# Designing an antibody Fv against a HicB-like antitoxin

The target is a HicB-like antitoxin domain-containing protein from the Bacteroidota/Chlorobiota group.

Target sequence (residues unprefixed): MQNMFTFKIEPDEGEFHSWIPELPGCHTHGKTVAEAMQNLKDAMRLYLEVELEKNIAEQALEFVA

Starting Fv (heavy chain H: and light chain L:, each numbered sequentially): VH: QVQLQQSGAELVKPGASVKLSCKASGYDFTDFAINWVRQRPEQGLEWIGWILALNGKTQYNEKFKGKATLTTDTSSSTAYMQLSRLTSEDSAVYFCARIKPYSGLAYWGQGTLVTVSA VL: DIVMTQSPATLSVTPGDRVSLSCRASQSVYNYFHWYQQKSHESPRLLIKYGSTRASGIPSRFSGSGSGSDFTLSINSVEPEDVGVYYCQNDLVGILTFGAGTKLELK

A model of the two together, with the target as the first chain:
Amino acid sequence: MQNMFTFKIEPDEGEFHSWIPELPGCHTHGKTVAEAMQNLKDAMRLYLEVELEKNIAEQALEFVA
Amino acid sequence: QVQLQQSGAELVKPGASVKLSCKASGYDFTDFAINWVRQRPEQGLEWIGWILALNGKTQYNEKFKGKATLTTDTSSSTAYMQLSRLTSEDSAVYFCARIKPYSGLAYWGQGTLVTVSA
Amino acid sequence: DIVMTQSPATLSVTPGDRVSLSCRASQSVYNYFHWYQQKSHESPRLLIKYGSTRASGIPSRFSGSGSGSDFTLSINSVEPEDVGVYYCQNDLVGILTFGAGTKLELK
Repeated sequence: MQNMFTFKIEPDEGEFHSWIPELPGCHTHGKTVAEAMQNLKDAMRLYLEVELEKNIAEQALEFVA
Repeated sequence: QVQLQQSGAELVKPGASVKLSCKASGYDFTDFAINWVRQRPEQGLEWIGWILALNGKTQYNEKFKGKATLTTDTSSSTAYMQLSRLTSEDSAVYFCARIKPYSGLAYWGQGTLVTVSA
Repeated sequence: DIVMTQSPATLSVTPGDRVSLSCRASQSVYNYFHWYQQKSHESPRLLIKYGSTRASGIPSRFSGSGSGSDFTLSINSVEPEDVGVYYCQNDLVGILTFGAGTKLELK
């Protein structure tokens, strides 16, 4: 599986703000670069888990219909 | 600075379609999705969906599937929303908006008024 | 879908009053929760992000509290320019839902 995600970060508001362009709504912050990157990995995990569950539910609904 | 400039007001007949535009500037258009929000007269805000120019991915509020179609033109940094089979219930102001990292929807267009009238 | 329930629908106040607006989500949105202000004939403006952090340029009389599914916007001392409608919104994993709004008006 290839790496499909870009991690971006910028300094803002006296800390660091981070996001993944490929996943709209996946963004976070940290007081250090390392913290902002770790928090982004955690946010990505939640995002992908919820997105997967939604897709599975939609497929199950189409199958039953 | 980030700006979202929307197209002008529309007066259309029932049954027609309209295509609204939202021109983005001040950032890399592919870095963030453009969200669309409807506000009917004296009503609240309703999220329609978003589109990501990077790969064309969309997410729609189920209520608007089949009504709204989102597209982009990356060369002009412009997002579009087509509204089809218009009825009086589609008369509203339509906003485009963008998130800011570690924020909500921080950047809003000025809104486009659509009036559906016989 | 997550339902955002705001109360009260309308709040009539006198300048100087301390007020609180409530928003409840039908399930936990963690801290993926924001408040917006919309004045008449304007685009919405972000007020509070992530439940409790003021957006840039927002006066300190505005504060947010809560987490999970129960959130509160407080205005410590209402000013006449605060008239407008206040919306709560979640954007958990890029799926957005707004509350119906609370109208703040002067008596």

Every structure and binding outcome here is a computational prediction, not a measurement.

## CDR-H3 and the surrounding loops

Problem 1. Do P to A at position H:101, Y to Q at H:102, K to R at L:49 and Y to T at L:50 together reduce predicted affinity?

Solution. Yes, greatly. Originally, H:P101 and H:Y102 lie against target strand residues, including W19 and H29, L:K49 pairs with E13, and L:Y50 hydrogen-bonds to H27. The variant cannot be placed reliably. Losing the rings may matter, but no mutation is isolated.

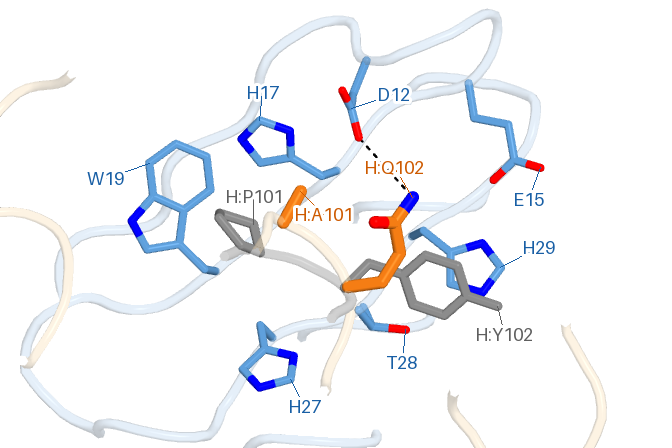
Y to Q at H:102 and P to A at H:101 near H17, W19 and H29, with old side chains gray, new ones orange and target residues blue. In every panel, a dashed line is a polar contact in that particular model; the discussion ignores those that don't recur across predictions.

Problem 2. Is D to Q at position H:28 a predicted upgrade or downgrade?

Solution. Neither; a sideways move, not retained. This CDR-H1 aspartate only grazes K8 and glutamine finds no lasting partner, suggesting a peripheral position.

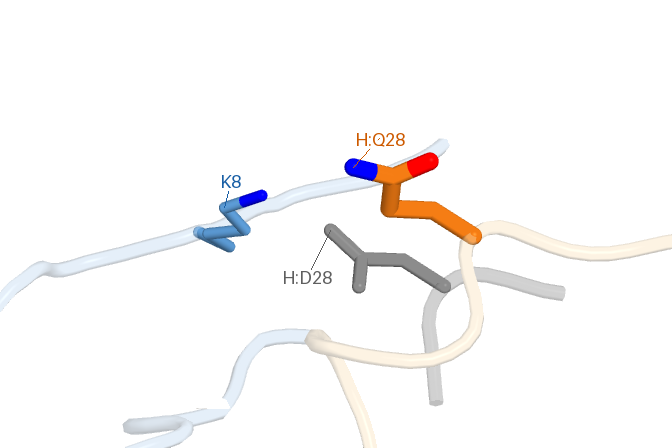
D to Q at H:28 near K8.

Problem 3. Should K to A at position H:100 be considered a downgrade from the best design so far?

Solution. Yes, a large predicted downgrade. The lysine forms salt bridges with D12 and E13. Alanine has neither its charge nor its reach, and no dependable binding arrangement emerges.

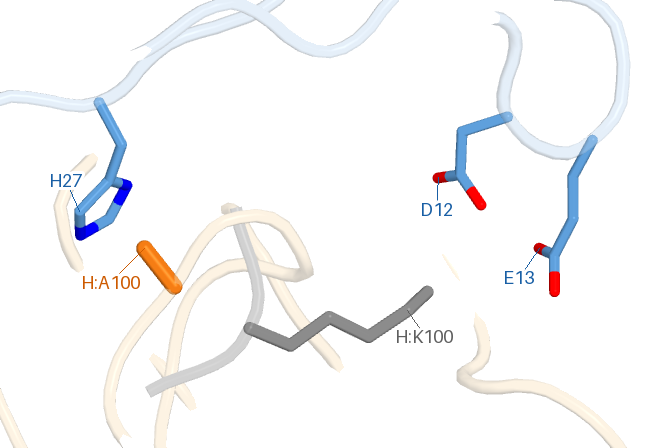
K to A at H:100 near D12 and E13.

Problem 4. Should we expect L to I at position H:54, with D to G at L:91, to leave binding intact or change it?

Solution. Change it, for the worse, in the model. Either H:54 side chain rests against E22, and neither L:91 residue steadily contacts the target. Elsewhere, L:K49 loses its E13 salt bridge and L:Y50 its bond to the H27 backbone, so the harm may be indirect.

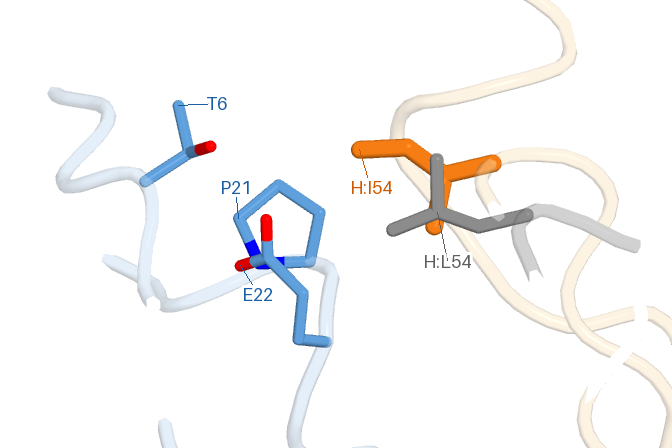
L to I at H:54 near P21 and E22.

Problem 5. Would K to V at position H:100 make a stronger or weaker candidate?

Solution. Far weaker, by prediction, so the starting design remains the best design so far. Like alanine, valine leaves the complex uncertain. Hydrophobic bulk apparently cannot replace a long, positive side chain beside D12 and E13.

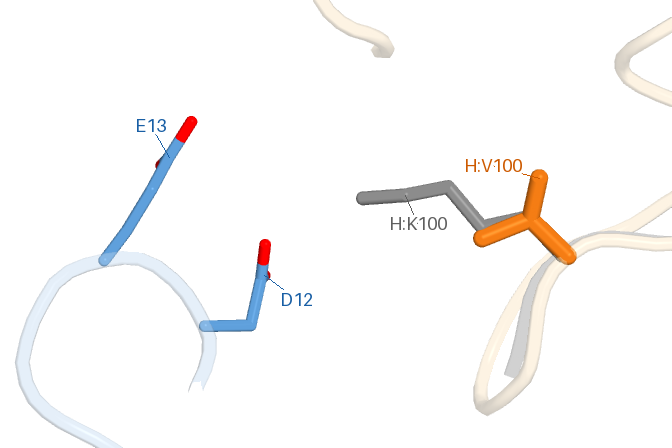
K to V at H:100 near D12 and E13.

## Around H27 and the target helix

Problem 6. Do Q to E at position H:59 and Y to W at L:50 reduce predicted affinity?

Solution. No, they raise it, and both carry forward. In CDR-L2, tryptophan gives up tyrosine's hydrogen bonds to H27 but still lies against it. H:59 has no steady contact either way. The broader ring may pack better, though the trial cannot separate the mutations.

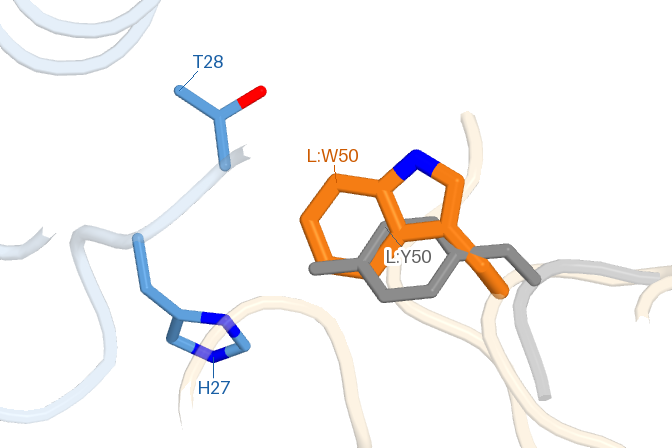
Y to W at L:50 near H27 and T28.

Problem 7. Is V to A at position L:93 an upgrade or a downgrade?

Solution. A predicted upgrade, which is kept. This CDR-L3 residue loses a backbone hydrogen bond to Y47 but still nestles against Y47 and V50. New salt bridges join H:K57 to E51 and H:E59 to target K54, and L:Y32 bonds to the H27 backbone. A smaller side chain may let the Fv settle better against the helix.

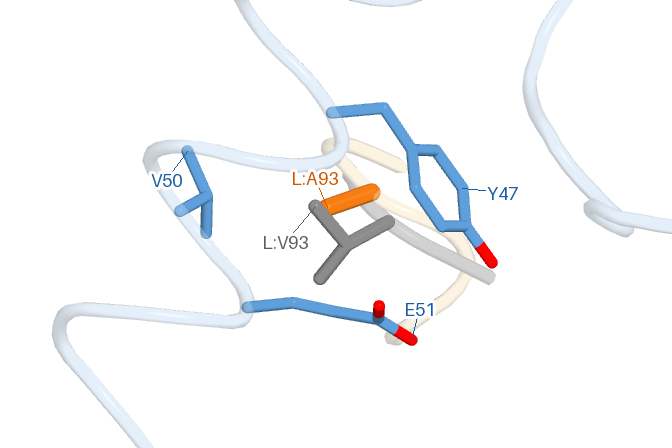
V to A at L:93 near Y47, V50 and E51.

Problem 8. Should S to H at position H:103 count as a downgrade?

Solution. No, it is predicted to be a lateral move, and serine stays. Serine merely brushes H27, whereas histidine hydrogen-bonds to E13. Meanwhile H:K100 loses its E13 salt bridge, so gains and losses may cancel.

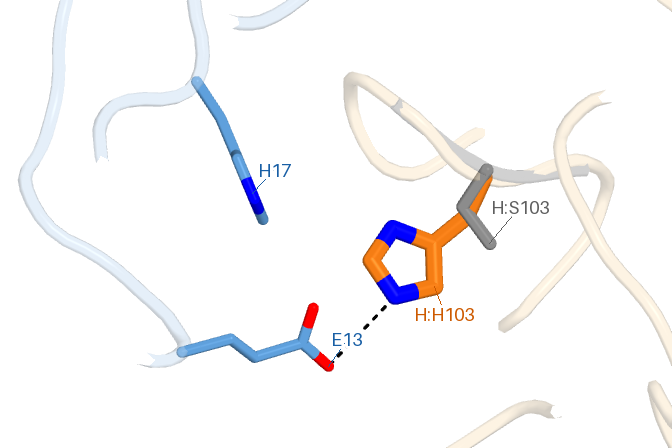
S to H at H:103 near E13 and H17.

Problem 9. Should we expect G to L at position L:94 to preserve binding or change it?

Solution. Change it, with a far worse prediction, so glycine stays. Glycine skims P24, G25 and Y47, while leucine adds packing and backbone hydrogen bonds with Y47 and E51. However, H:L52 loses P24, and H:L54 loses P21 and E22. The bulk may lever CDR-H2 away from that target loop.

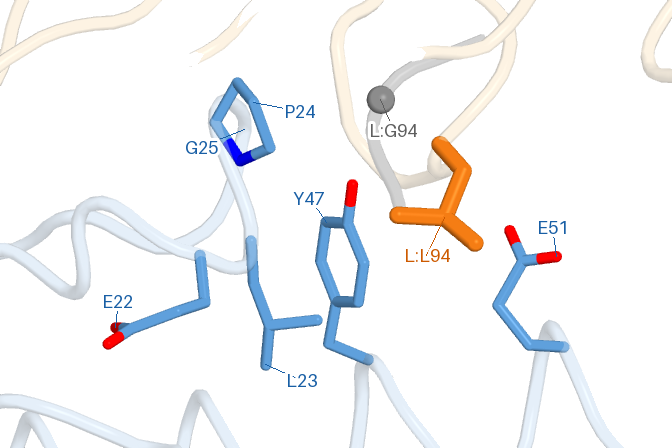
G to L at L:94 near P24, Y47 and E51.

## W19, E22 and the wider interface

Problem 10. Would F to H at position H:32 make a stronger or weaker candidate?

Solution. Neither; it is modelled as equivalent and is not adopted. Both rings lean on W19, suggesting that either flat side chain serves.

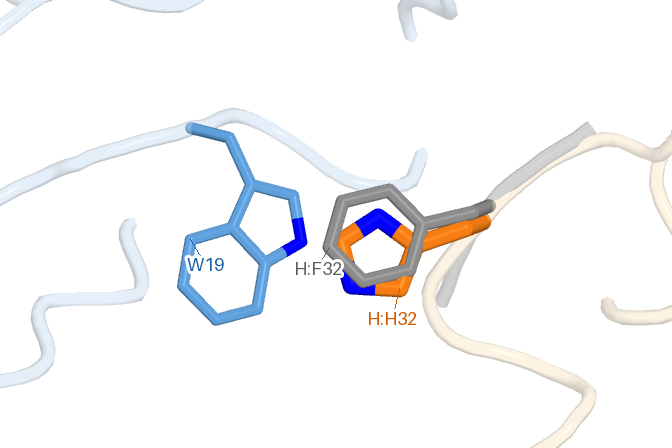
F to H at H:32 beside W19.

Problem 11. Do F to H at position H:32, L to K at H:54, S to H at H:103 and K to H at L:49 reduce predicted affinity?

Solution. No, they raise it, and all carry forward. H:H32 keeps the W19 contact, H:K54 adds a salt bridge to the packing against E22, and H:H103 hydrogen-bonds to D12. L:49 releases E13, while H:K100 trades its salt bridges for contact with H17. Lysine is a plausible match for acidic E22, but credit belongs to the combination, even though the H:32 and H:103 mutations are each neutral alone.

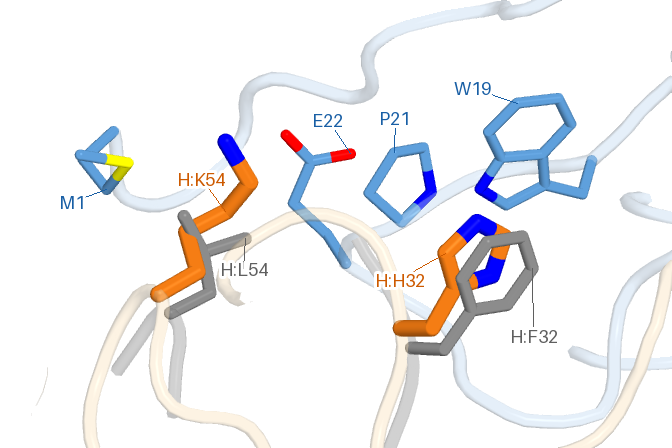
L to K at H:54 and F to H at H:32 near W19, P21 and E22.

Problem 12. Is combining H to F at position H:32, E to Q at H:59, W to Y at L:50 and A to L at L:93 an upgrade or a downgrade?

Solution. A large predicted downgrade. H:32 still meets W19, and H:59 has no steady partner before or after. Tyrosine at L:50 bonds to the H27 backbone but lacks tryptophan's current reach to T28 and H29. Leucine at L:93 extends to E51, while H:L52 loses E22 and P24. Crowding at the helix would fit trial 7, though the reversions may contribute.

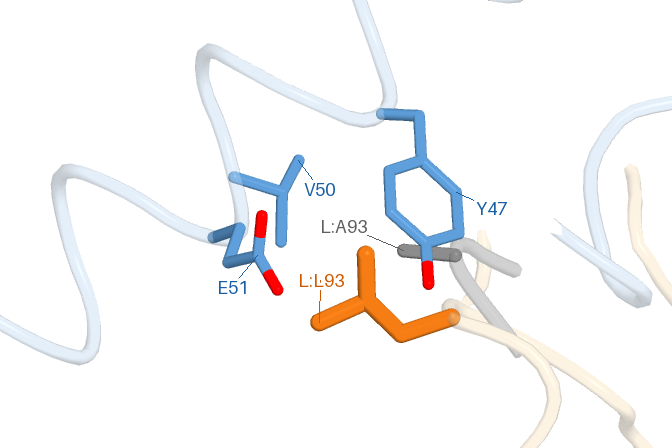
A to L at L:93 near Y47, V50 and E51.

Problem 13. Should S to G at position L:56 be considered a downgrade?

Solution. No, the prediction is essentially level, and serine stays. It only grazes E13, so glycine probably has little to lose.

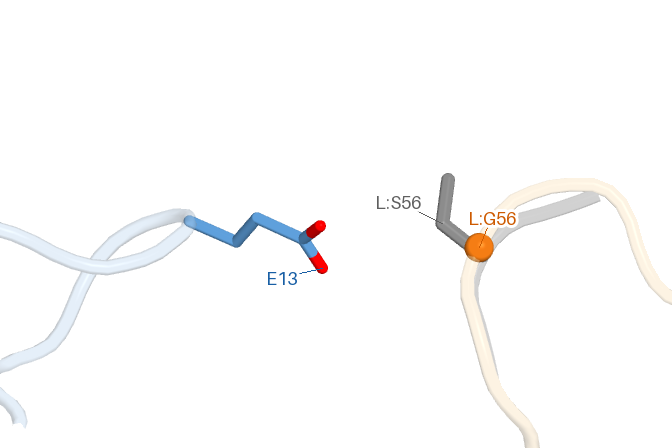
S to G at L:56 near E13.

## The target strands and CDR-L3

Problem 14. Should we expect K to Y at position H:57, with P to T at H:101, to leave binding intact or change it?

Solution. Change it, for the worse, by prediction. H:57 loses a faint E22 contact. Threonine at H:101 keeps H17 and W19 but exchanges H27 for S18. H:H103 lets go of D12, although H:K100 regains its salt bridges. Proline's rigidity may help shape CDR-H3, but it is not tested alone.

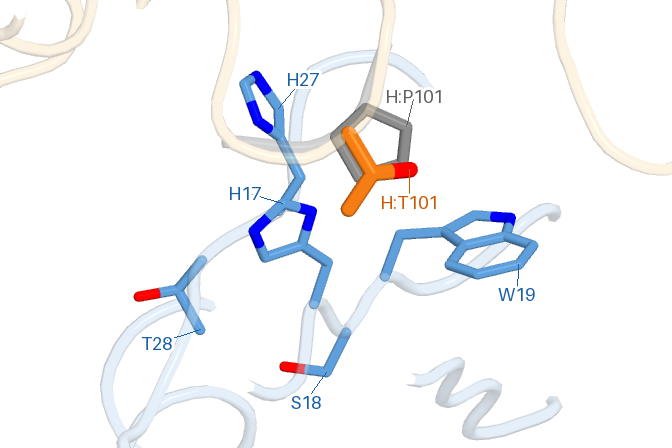
P to T at H:101 near H17, S18, W19 and H27.

Problem 15. Would H to G at position H:32, with L to Q at L:92, make a stronger or weaker candidate?

Solution. Weaker, the model suggests. Glycine has no ring to lay against W19. Leucine at L:92 covers hydrophobic L46 and V50, whereas polar glutamine hardly reaches L46. Either loss could explain the result.

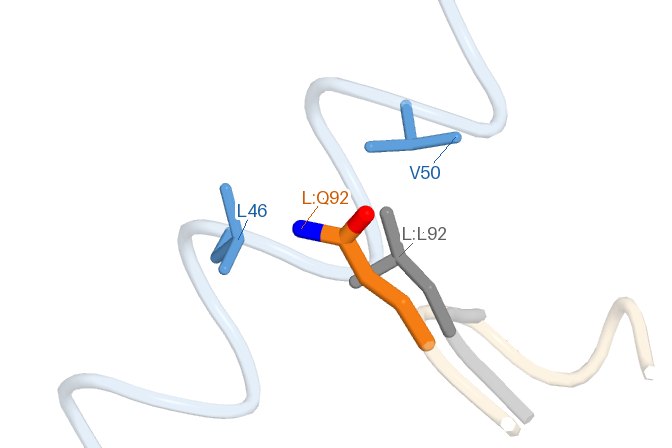
L to Q at L:92 near L46 and V50.

Problem 16. Do H to F at position H:32 and D to Y at L:91 reduce predicted affinity?

Solution. Yes, they reduce it. H:32 keeps W19, but L:91 swaps the hydrogen bond it now makes to H27 for packing against P24 and G25. Since the H:32 rings perform alike in trial 10, tyrosine is the likelier cause, although the surrounding design differs.

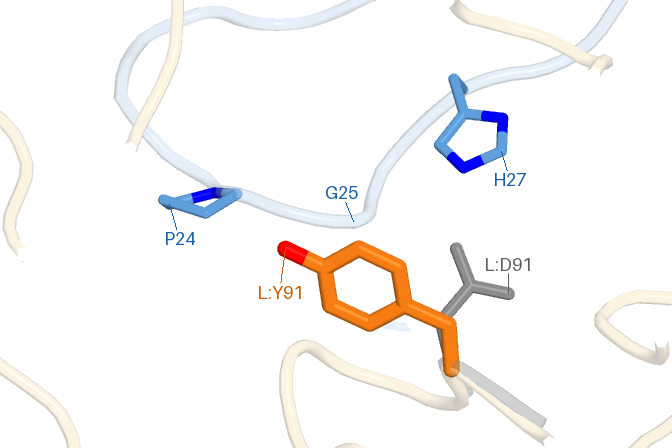
D to Y at L:91 near P24, G25 and H27.

## What this target wants from a binder

The best design overall comes from trial 11 and includes the mutations of trials 6 and 7. It is predicted to bind far better than the start, with a confidently modelled interface.

Final Fv: VH: QVQLQQSGAELVKPGASVKLSCKASGYDFTDHAINWVRQRPEQGLEWIGWILAKNGKTEYNEKFKGKATLTTDTSSSTAYMQLSRLTSEDSAVYFCARIKPYHGLAYWGQGTLVTVSA VL: DIVMTQSPATLSVTPGDRVSLSCRASQSVYNYFHWYQQKSHESPRLLIHWGSTRASGIPSRFSGSGSGSDFTLSINSVEPEDVGVYYCQNDLAGILTFGAGTKLELK

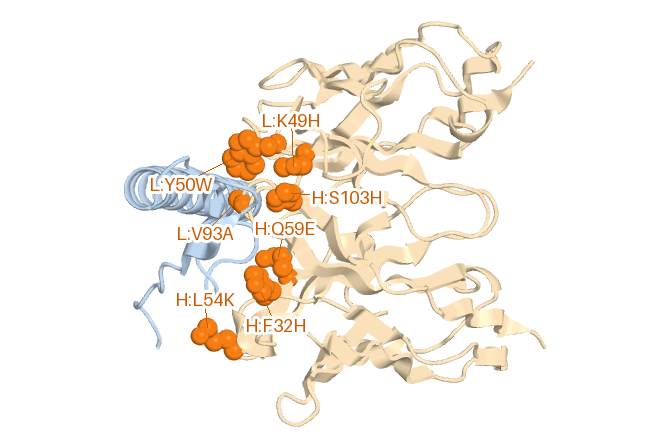
The final complex, with the target pale blue, the binder pale orange and mutated side chains as orange spheres.

The predictions favor rings against the target strands: histidine or phenylalanine at H:32 on W19, H:P101 across H17, W19 and H27, and H:Y102 and L:W50 around H27 and H29. Hydrogen bonds from H:Y102, L:Y32 and L:D91 also hold H27.

Charged target residues suit complementary partners: H:D31 for K8, H:K54 for E22 and polar H:H103 for D12, the latter two favored only within a combination. Lysine is preferred at H:100, although its salt bridges do not persist. Hydrophobic H:A33, H:W50 and H:L52 surround P24, while the helix appears to suit leucine at L:92, followed by small residues, alanine at L:93 and glycine at L:94.

The predictions argue against short nonpolar residues at H:100, stripping rings from the strand contacts, and bulk at L:91, L:93 or L:94. Extra local contacts can come at the expense of the fit elsewhere.